Designing a minibinder against an IS110 family transposase

The target is an IS110 family transposase from Oxalobacteraceae.

Target sequence: SEEDKMQVWYLGIDVAKAKVDCALRQPDGKHKHKVFDNNRSGFEELHQWLLEREVTELHVCMEATGVYWENIAEYLANQGYVV

Starting binder, the first template: MKKKIKTYIFVLSFNKDKEDKDKIKKDTVKLSLIFSDGKKLEEFLKPDKKQHKEILKEFRKIFLLFSKNKETDKPEKIIEIYENLKERFLKIIK

The two are predicted to dock like this:
Amino acid sequence: SEEDKMQVWYLGIDVAKAKVDCALRQPDGKHKHKVFDNNRSGFEELHQWLLEREVTELHVCMEATGVYWENIAEYLANQGYVV
Amino acid sequence: MKKKIKTYIFVLSFNKDKEDKDKIKKDTVKLSLIFSDGKKLEEFLKPDKKQHKEILKEFRKIFLLFSKNKETDKPEKIIEIYENLKERFLKIIK
């Protein structure tokens, strides 16, 4: 895309055992925040939250204790396609 | 039709002692870059308590690093951002 700044979204995630605290930065610099469960149901809600904004390219940054980041990272990496 | 979100995932993770609120006995911090195809780059760091706080500050500035690399849909540019961040962390520790 020639307009990377307009199409690139940034997602910061503070990962805990039970919850993931997400901050989505829009290309214009505005932020949206939402907390999801750290399980499949919460990951599906996060994915829908991103699709509602027509996100096509996403840079994700996570801070996590232990291994609690692995499930959400795997989920996000594998969600290249949704039918 | 499925929608695809091209995703690059930077992870800063901390080892904790037995997943309790207590820290794991080695103060290990791991920086990871994860690609959509499952490939990973990883670096393990052993900061002291003060260095750990500085690493967190630098990690949180990662969005500034993204804005300096406008062609972020190219894997080599994402790897360059990862290497830059790793270099910053190593300078903090040394």

Every structure and every effect on binding described here comes from computation, not from measurement.

1. Y8V, L56T and I78L together leave predicted binding about the same, so the template stays. Binder residue 8, in the first strand, hydrogen-bonds to target Leu58 and Val60 through its backbone, which valine can do as well as tyrosine, and both side chains rest against target His59. Binder residues 56 and 78 only graze the target before and after.

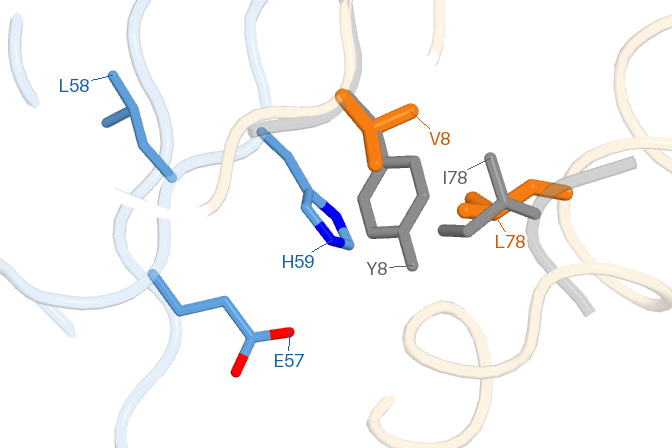
Y8V and I78L beside target Glu57, Leu58 and His59, with old side chains gray, new ones orange and target residues blue. Throughout, dashed lines are the polar contacts of just the one model drawn; the description keeps to bonds found in a majority of the models.

2. With M1V and F59V, the design is predicted to bind worse. Binder Met1 hardly reaches the target, whereas Phe59, in the first helix, lies across target Cys61, Met62 and Glu63. The variant cannot be placed reliably, so its contacts are unknown. Losing the broad aromatic ring is the likelier cause, though the substitutions are not tested separately.

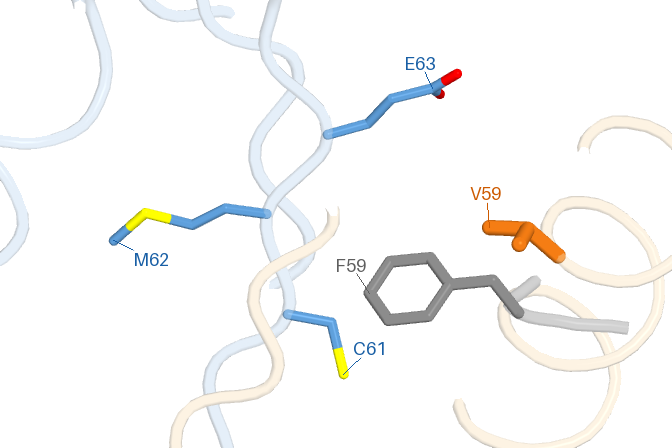
F59V with target Cys61, Met62 and Glu63.

3. The pair I9F and D73E ranks worse. Binder Ile9 sits in a hydrophobic patch formed by target Val60, Met62, Ala73, Leu76 and Ala77, while binder Asp73 only brushes target Glu57. No dependable model of the new complex emerges, but a rigid phenyl ring may not fit the space that isoleucine fills.

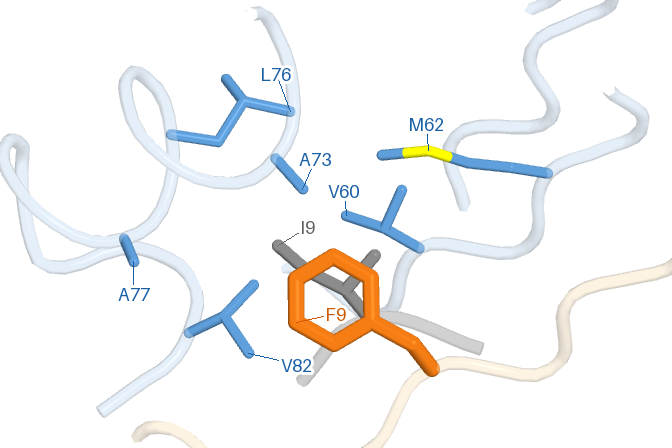
I9F among target Val60, Met62, Ala73, Leu76 and Ala77.

4. K3R makes no appreciable difference to the ranking and is not kept. Binder Lys3 leans on target Leu51, whereas arginine only skims Leu51 and Thr56. A backbone hydrogen bond from binder Ile5 to target Gly80 also disappears, as does the contact of binder Phe66 with target Cys61, suggesting that these interactions are dispensable.

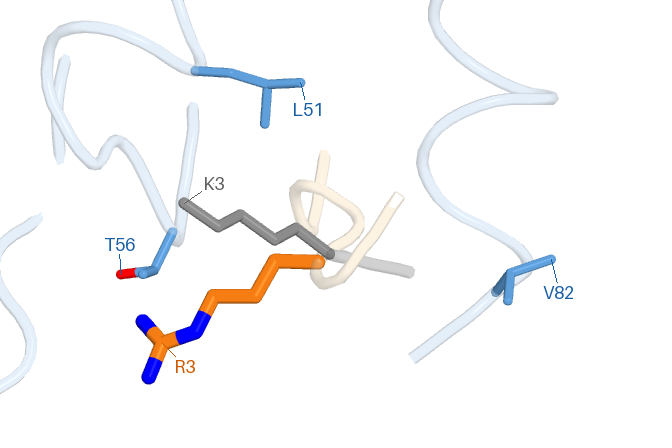
K3R near target Leu51, Thr56 and Val82.

5. Combining I9E with E71D gives a predicted loss. Binder Glu71 has no steady partner on the target, so suspicion falls on position 9, although the variant's placement is uncertain. Glutamate there would have to shed water to bury its charge among nonpolar side chains. Together with trial 3, this suggests that the patch is selective about both shape and polarity.

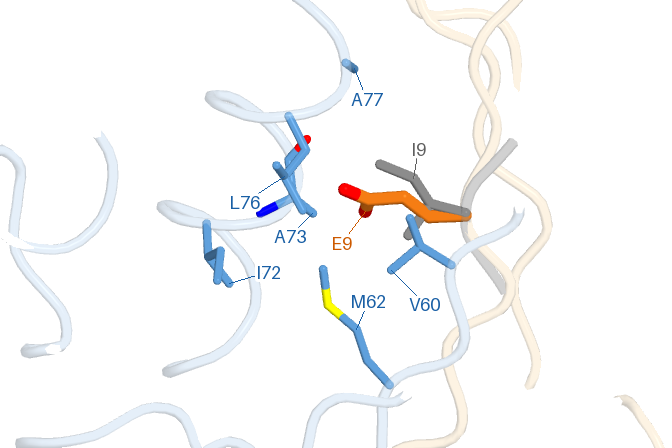
I9E, laid onto the template's pose, with target Val60, Met62, Ile72, Ala73, Leu76 and Ala77.

6. R60H with F63K ranks about level with the template, which stays in place. The salt bridge from binder Arg60 to target Glu63 becomes a hydrogen bond from histidine. Binder Phe63 touches target Tyr10, Leu11 and Cys61, while lysine keeps only Cys61. Neither the salt bridge nor this aromatic ring appears essential.

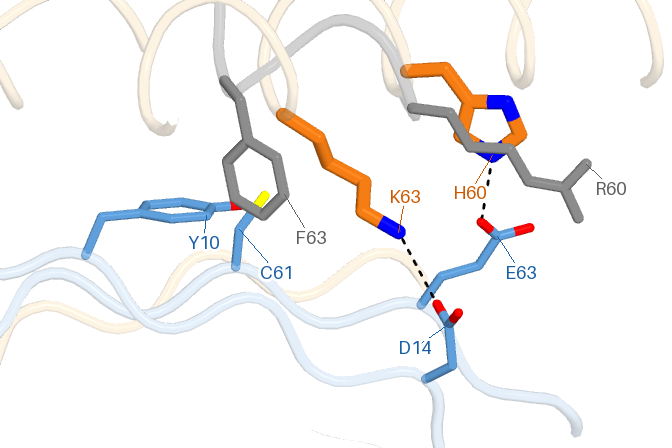
F63K and R60H with target Tyr10, Asp14, Cys61 and Glu63, the old binder laid onto the new pose.

7. A variant carrying F10R, F14D and R60P is expected to be a weaker binder. In the template, binder Phe10 pairs its backbone with target Val60 and Met62, and binder Phe14 does so with target Ala64 and Gly66. The variant has no trustworthy bound structure, and any of its substitutions could be responsible. Charges replace hydrophobic rings along the paired segment, and proline both removes the salt bridge to target Glu63 and tends to disrupt a helix.

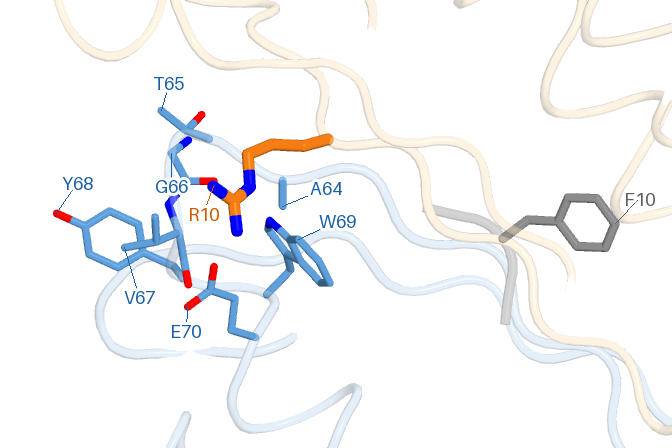
F10R, laid onto the template's pose, with target residues Ala64 through Glu70.

8. K4V is predicted to bind about as well as the template and is not adopted. Binder Lys4 lies against target Tyr81, while the shorter valine meets the neighboring Gly80. The backbone bond between binder Ile5 and target Gly80 is lost again, with no evident cost.

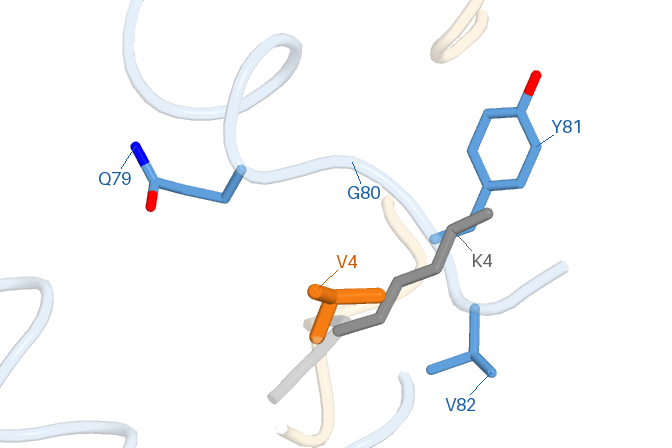
K4V beside target Gln79, Gly80, Tyr81 and Val82.

9. After K3F, the ranking is essentially unchanged, and so is the template. Phenylalanine gives up the lysine's contact with target Leu51 and finds no lasting replacement. As in trial 4, binder position 3 seems to contribute little.

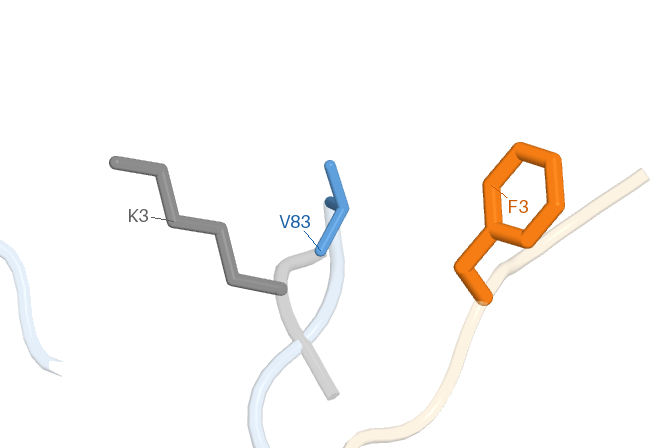
K3F with target Val83, the old binder laid onto the new pose.

10. K4F plus R60Y is predicted to bind worse. Aromatic rings replace the binder lysine that rests on target Tyr81 and the arginine that pairs with target Glu63, and the resulting complex is too uncertain to read. Both positions have tolerated other residues, so the bulk of the new rings may be the difficulty, at either site or both.

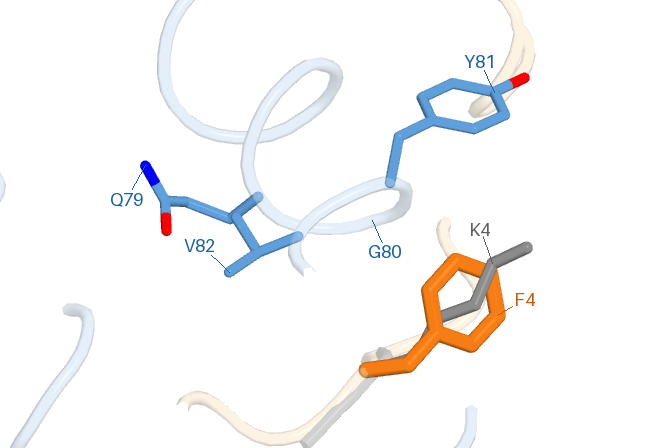
K4F alongside target Gln79, Gly80, Tyr81 and Val82.

11. K4R and F63M bring a predicted gain, and this variant becomes the template. Where binder Lys4 simply touches target Tyr81, arginine hydrogen-bonds to that residue's backbone, a role that suits its donor-rich guanidinium group. Binder Met63 keeps target Cys61 but gives up Tyr10 and Leu11, and binder Phe66 loses its own contact with Cys61. The new hydrogen bond is a plausible source of the gain, but the flexible methionine may also help.

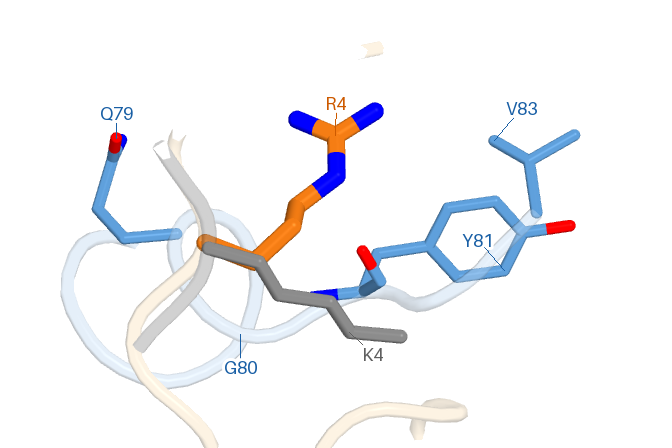
K4R with target Gln79, Gly80, Tyr81 and Val83.

12. R4W ranks worse than the new template. Tryptophan still lies against target Tyr81, but the hydrogen bond to its backbone is gone. Because this substitution comes alone, it shows that arginine is favored over tryptophan here, probably because a polar bond serves this target loop better than a large ring does.

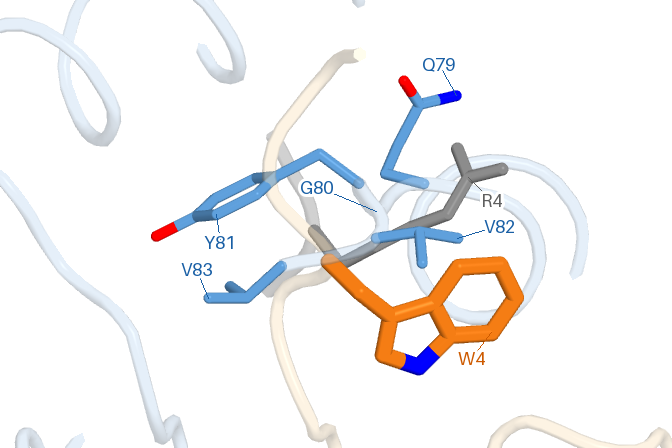
R4W beside target residues Gln79 through Val83.

13. V11W together with T72N produces a large predicted loss. Binder Val11 nestles against target Met62 and Trp69, whereas binder Thr72 has only glancing contact with target Val8 and Glu57 in this template. The variant cannot be positioned with confidence. A reasonable inference is that tryptophan overfills the valine's site and disturbs the strand pairing on either side, though an effect of T72N is not excluded.

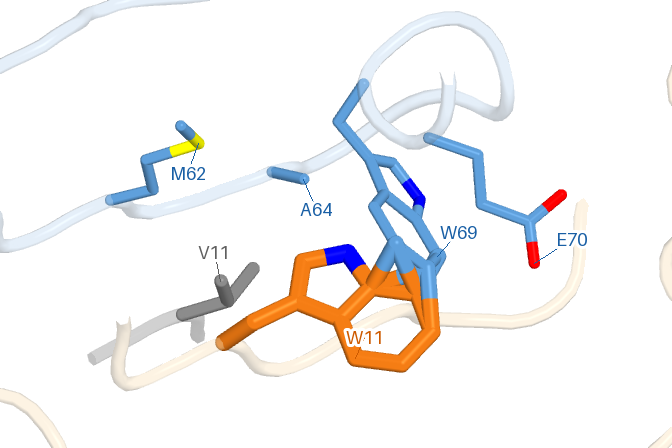
V11W with target Met62, Ala64, Trp69 and Glu70.

14. With S36P alone, the design is expected to be a much stronger binder, and it takes over as the template. Binder Ser36, in a loop, touches target Gly80, while proline only grazes target Ala77. Elsewhere, binder Phe14 gains a contact with target Thr65. These small shifts do not explain so large an effect. Proline restricts backbone motion and may hold the loop in a shape suited to the complex.

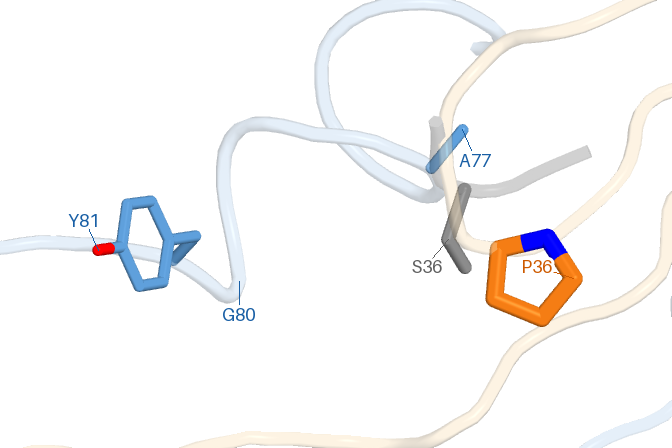
S36P near target Ala77, Gly80 and Tyr81.

15. The combination of I5K, T7I and S13N ranks far worse. Binder Ile5 is surrounded by target His47, Leu50, Leu51 and the stretch from Val55 to Leu58. Binder Thr7 makes only light contact, and binder Ser13 fits against target Ala64 and Trp69. With no reliable model of the variant, the cause is open: lysine would bring charge into a largely hydrophobic site, and asparagine might crowd the serine's space.

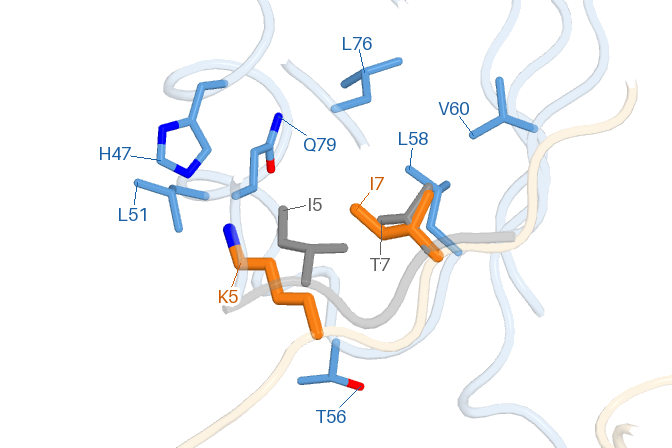
I5K and T7I with target His47, Leu51, Thr56, Leu58, Val60, Leu76 and Gln79.

16. I34F yields neither a predicted gain nor a loss, and the template stands. Binder Ile34, in the second strand, just reaches target Trp69, Ala73 and Ala77, and phenylalanine sits more firmly against Trp69 and Ala73. However, binder Ile9 loses target Met62 and binder Ser13 loses target Ala64, which may cancel the benefit.

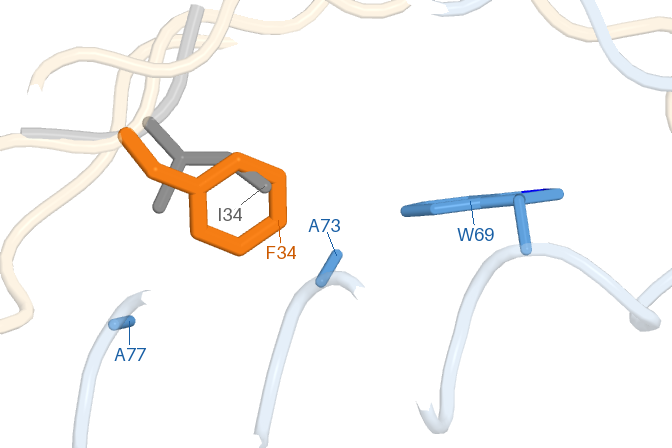
I34F facing target Trp69, Ala73 and Ala77.

17. A design with K30H and K70H is predicted to bind better, and both substitutions enter the template. Binder residue 30 contacts target Trp69 as either lysine or histidine. Binder Lys70 scarcely meets target Val8, whereas histidine hydrogen-bonds to its backbone. Binder Ser13 also gains a hydrogen bond to the backbone of target Gly66, while binder Phe14 loses target Thr65. The added bonds may account for the gain, but neither substitution can be credited alone.

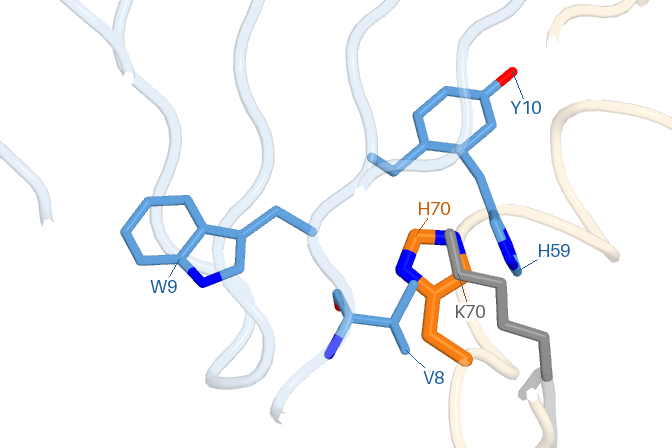
K70H with target Val8, Trp9, Tyr10 and His59.

18. I34F, F66L and D73M together rank better and are carried forward. Binder Phe34 now covers target Trp69, Ala73 and Ala77, and binder Leu66 keeps target Tyr10 but releases His59. Binder Asp73 sits close to the like charge of target Glu57, whereas methionine is neutral and settles against target His59. Binder Phe59 and Met63 gain contacts with target Met62 and Glu63, respectively, and binder His70 pairs its backbone with target Val8. Since I34F alone is neutral in trial 16, relief of charge repulsion is an attractive explanation, though the substitutions may act jointly.

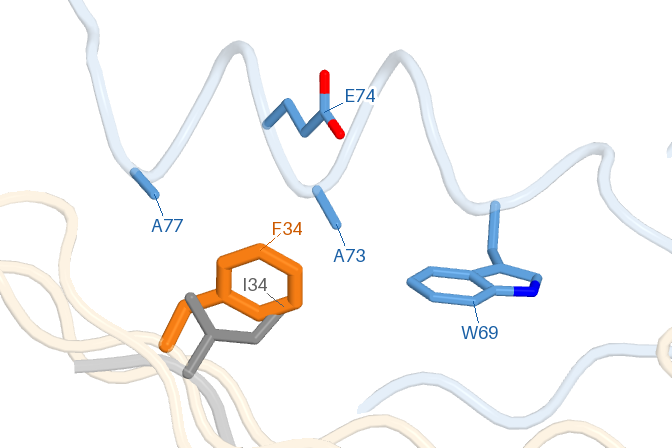
I34F with target Trp69, Ala73, Glu74 and Ala77.

The best design overall comes from trial 18. It carries K4R, K30H, I34F, S36P, F63M, F66L, K70H and D73M, and it is predicted to bind far better than the starting binder, with a confidently modelled interface.

Final sequence: MKKRIKTYIFVLSFNKDKEDKDKIKKDTVHLSLFFPDGKKLEEFLKPDKKQHKEILKEFRKIMLLLSKNHETMKPEKIIEIYENLKERFLKIIK

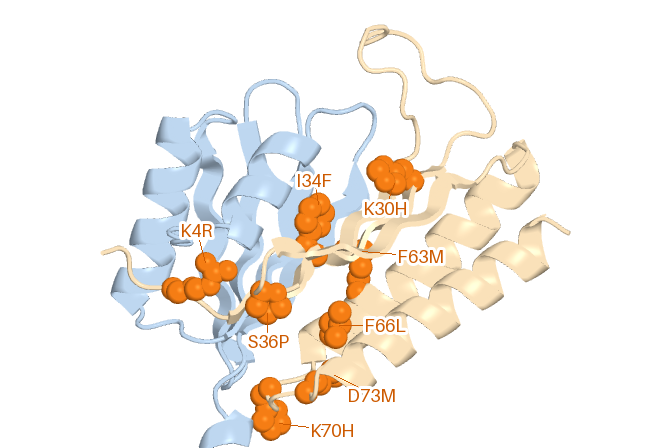
The whole final complex, with the target pale blue, the binder pale orange and side chains that differ from the start as orange spheres.

The predictions favor a binder that pairs a strand with the target's own, using the backbone of binder residues 6, 8, 10, 12 and 14 along target Thr56 to Ala64. Aliphatic side chains at binder Ile5, Ile9 and Val11 fill the adjoining hydrophobic sites, and binder Phe59 lays an aromatic ring over target Cys61 to Glu63. Designs that put charge at binder positions 5, 9, 10 or 14, a large ring at 9 or 11, or a small residue at 59 all rank worse. These changes are best avoided, although each is tested only alongside others.

Around that core, the clearest predicted preferences are for proline at binder position 36 and for arginine over tryptophan at 4. The better-ranked combinations also place histidine at binder positions 30 and 70, phenylalanine at 34 against the target helix, and an uncharged residue at 73 near target Glu57. Binder positions 3, 8 and 63 appear more forgiving. Overall, the predictions favor preserving the paired strand and its hydrophobic anchors, while using the surrounding loops to add rigidity, reach the target's backbone with hydrogen bonds and keep like charges apart.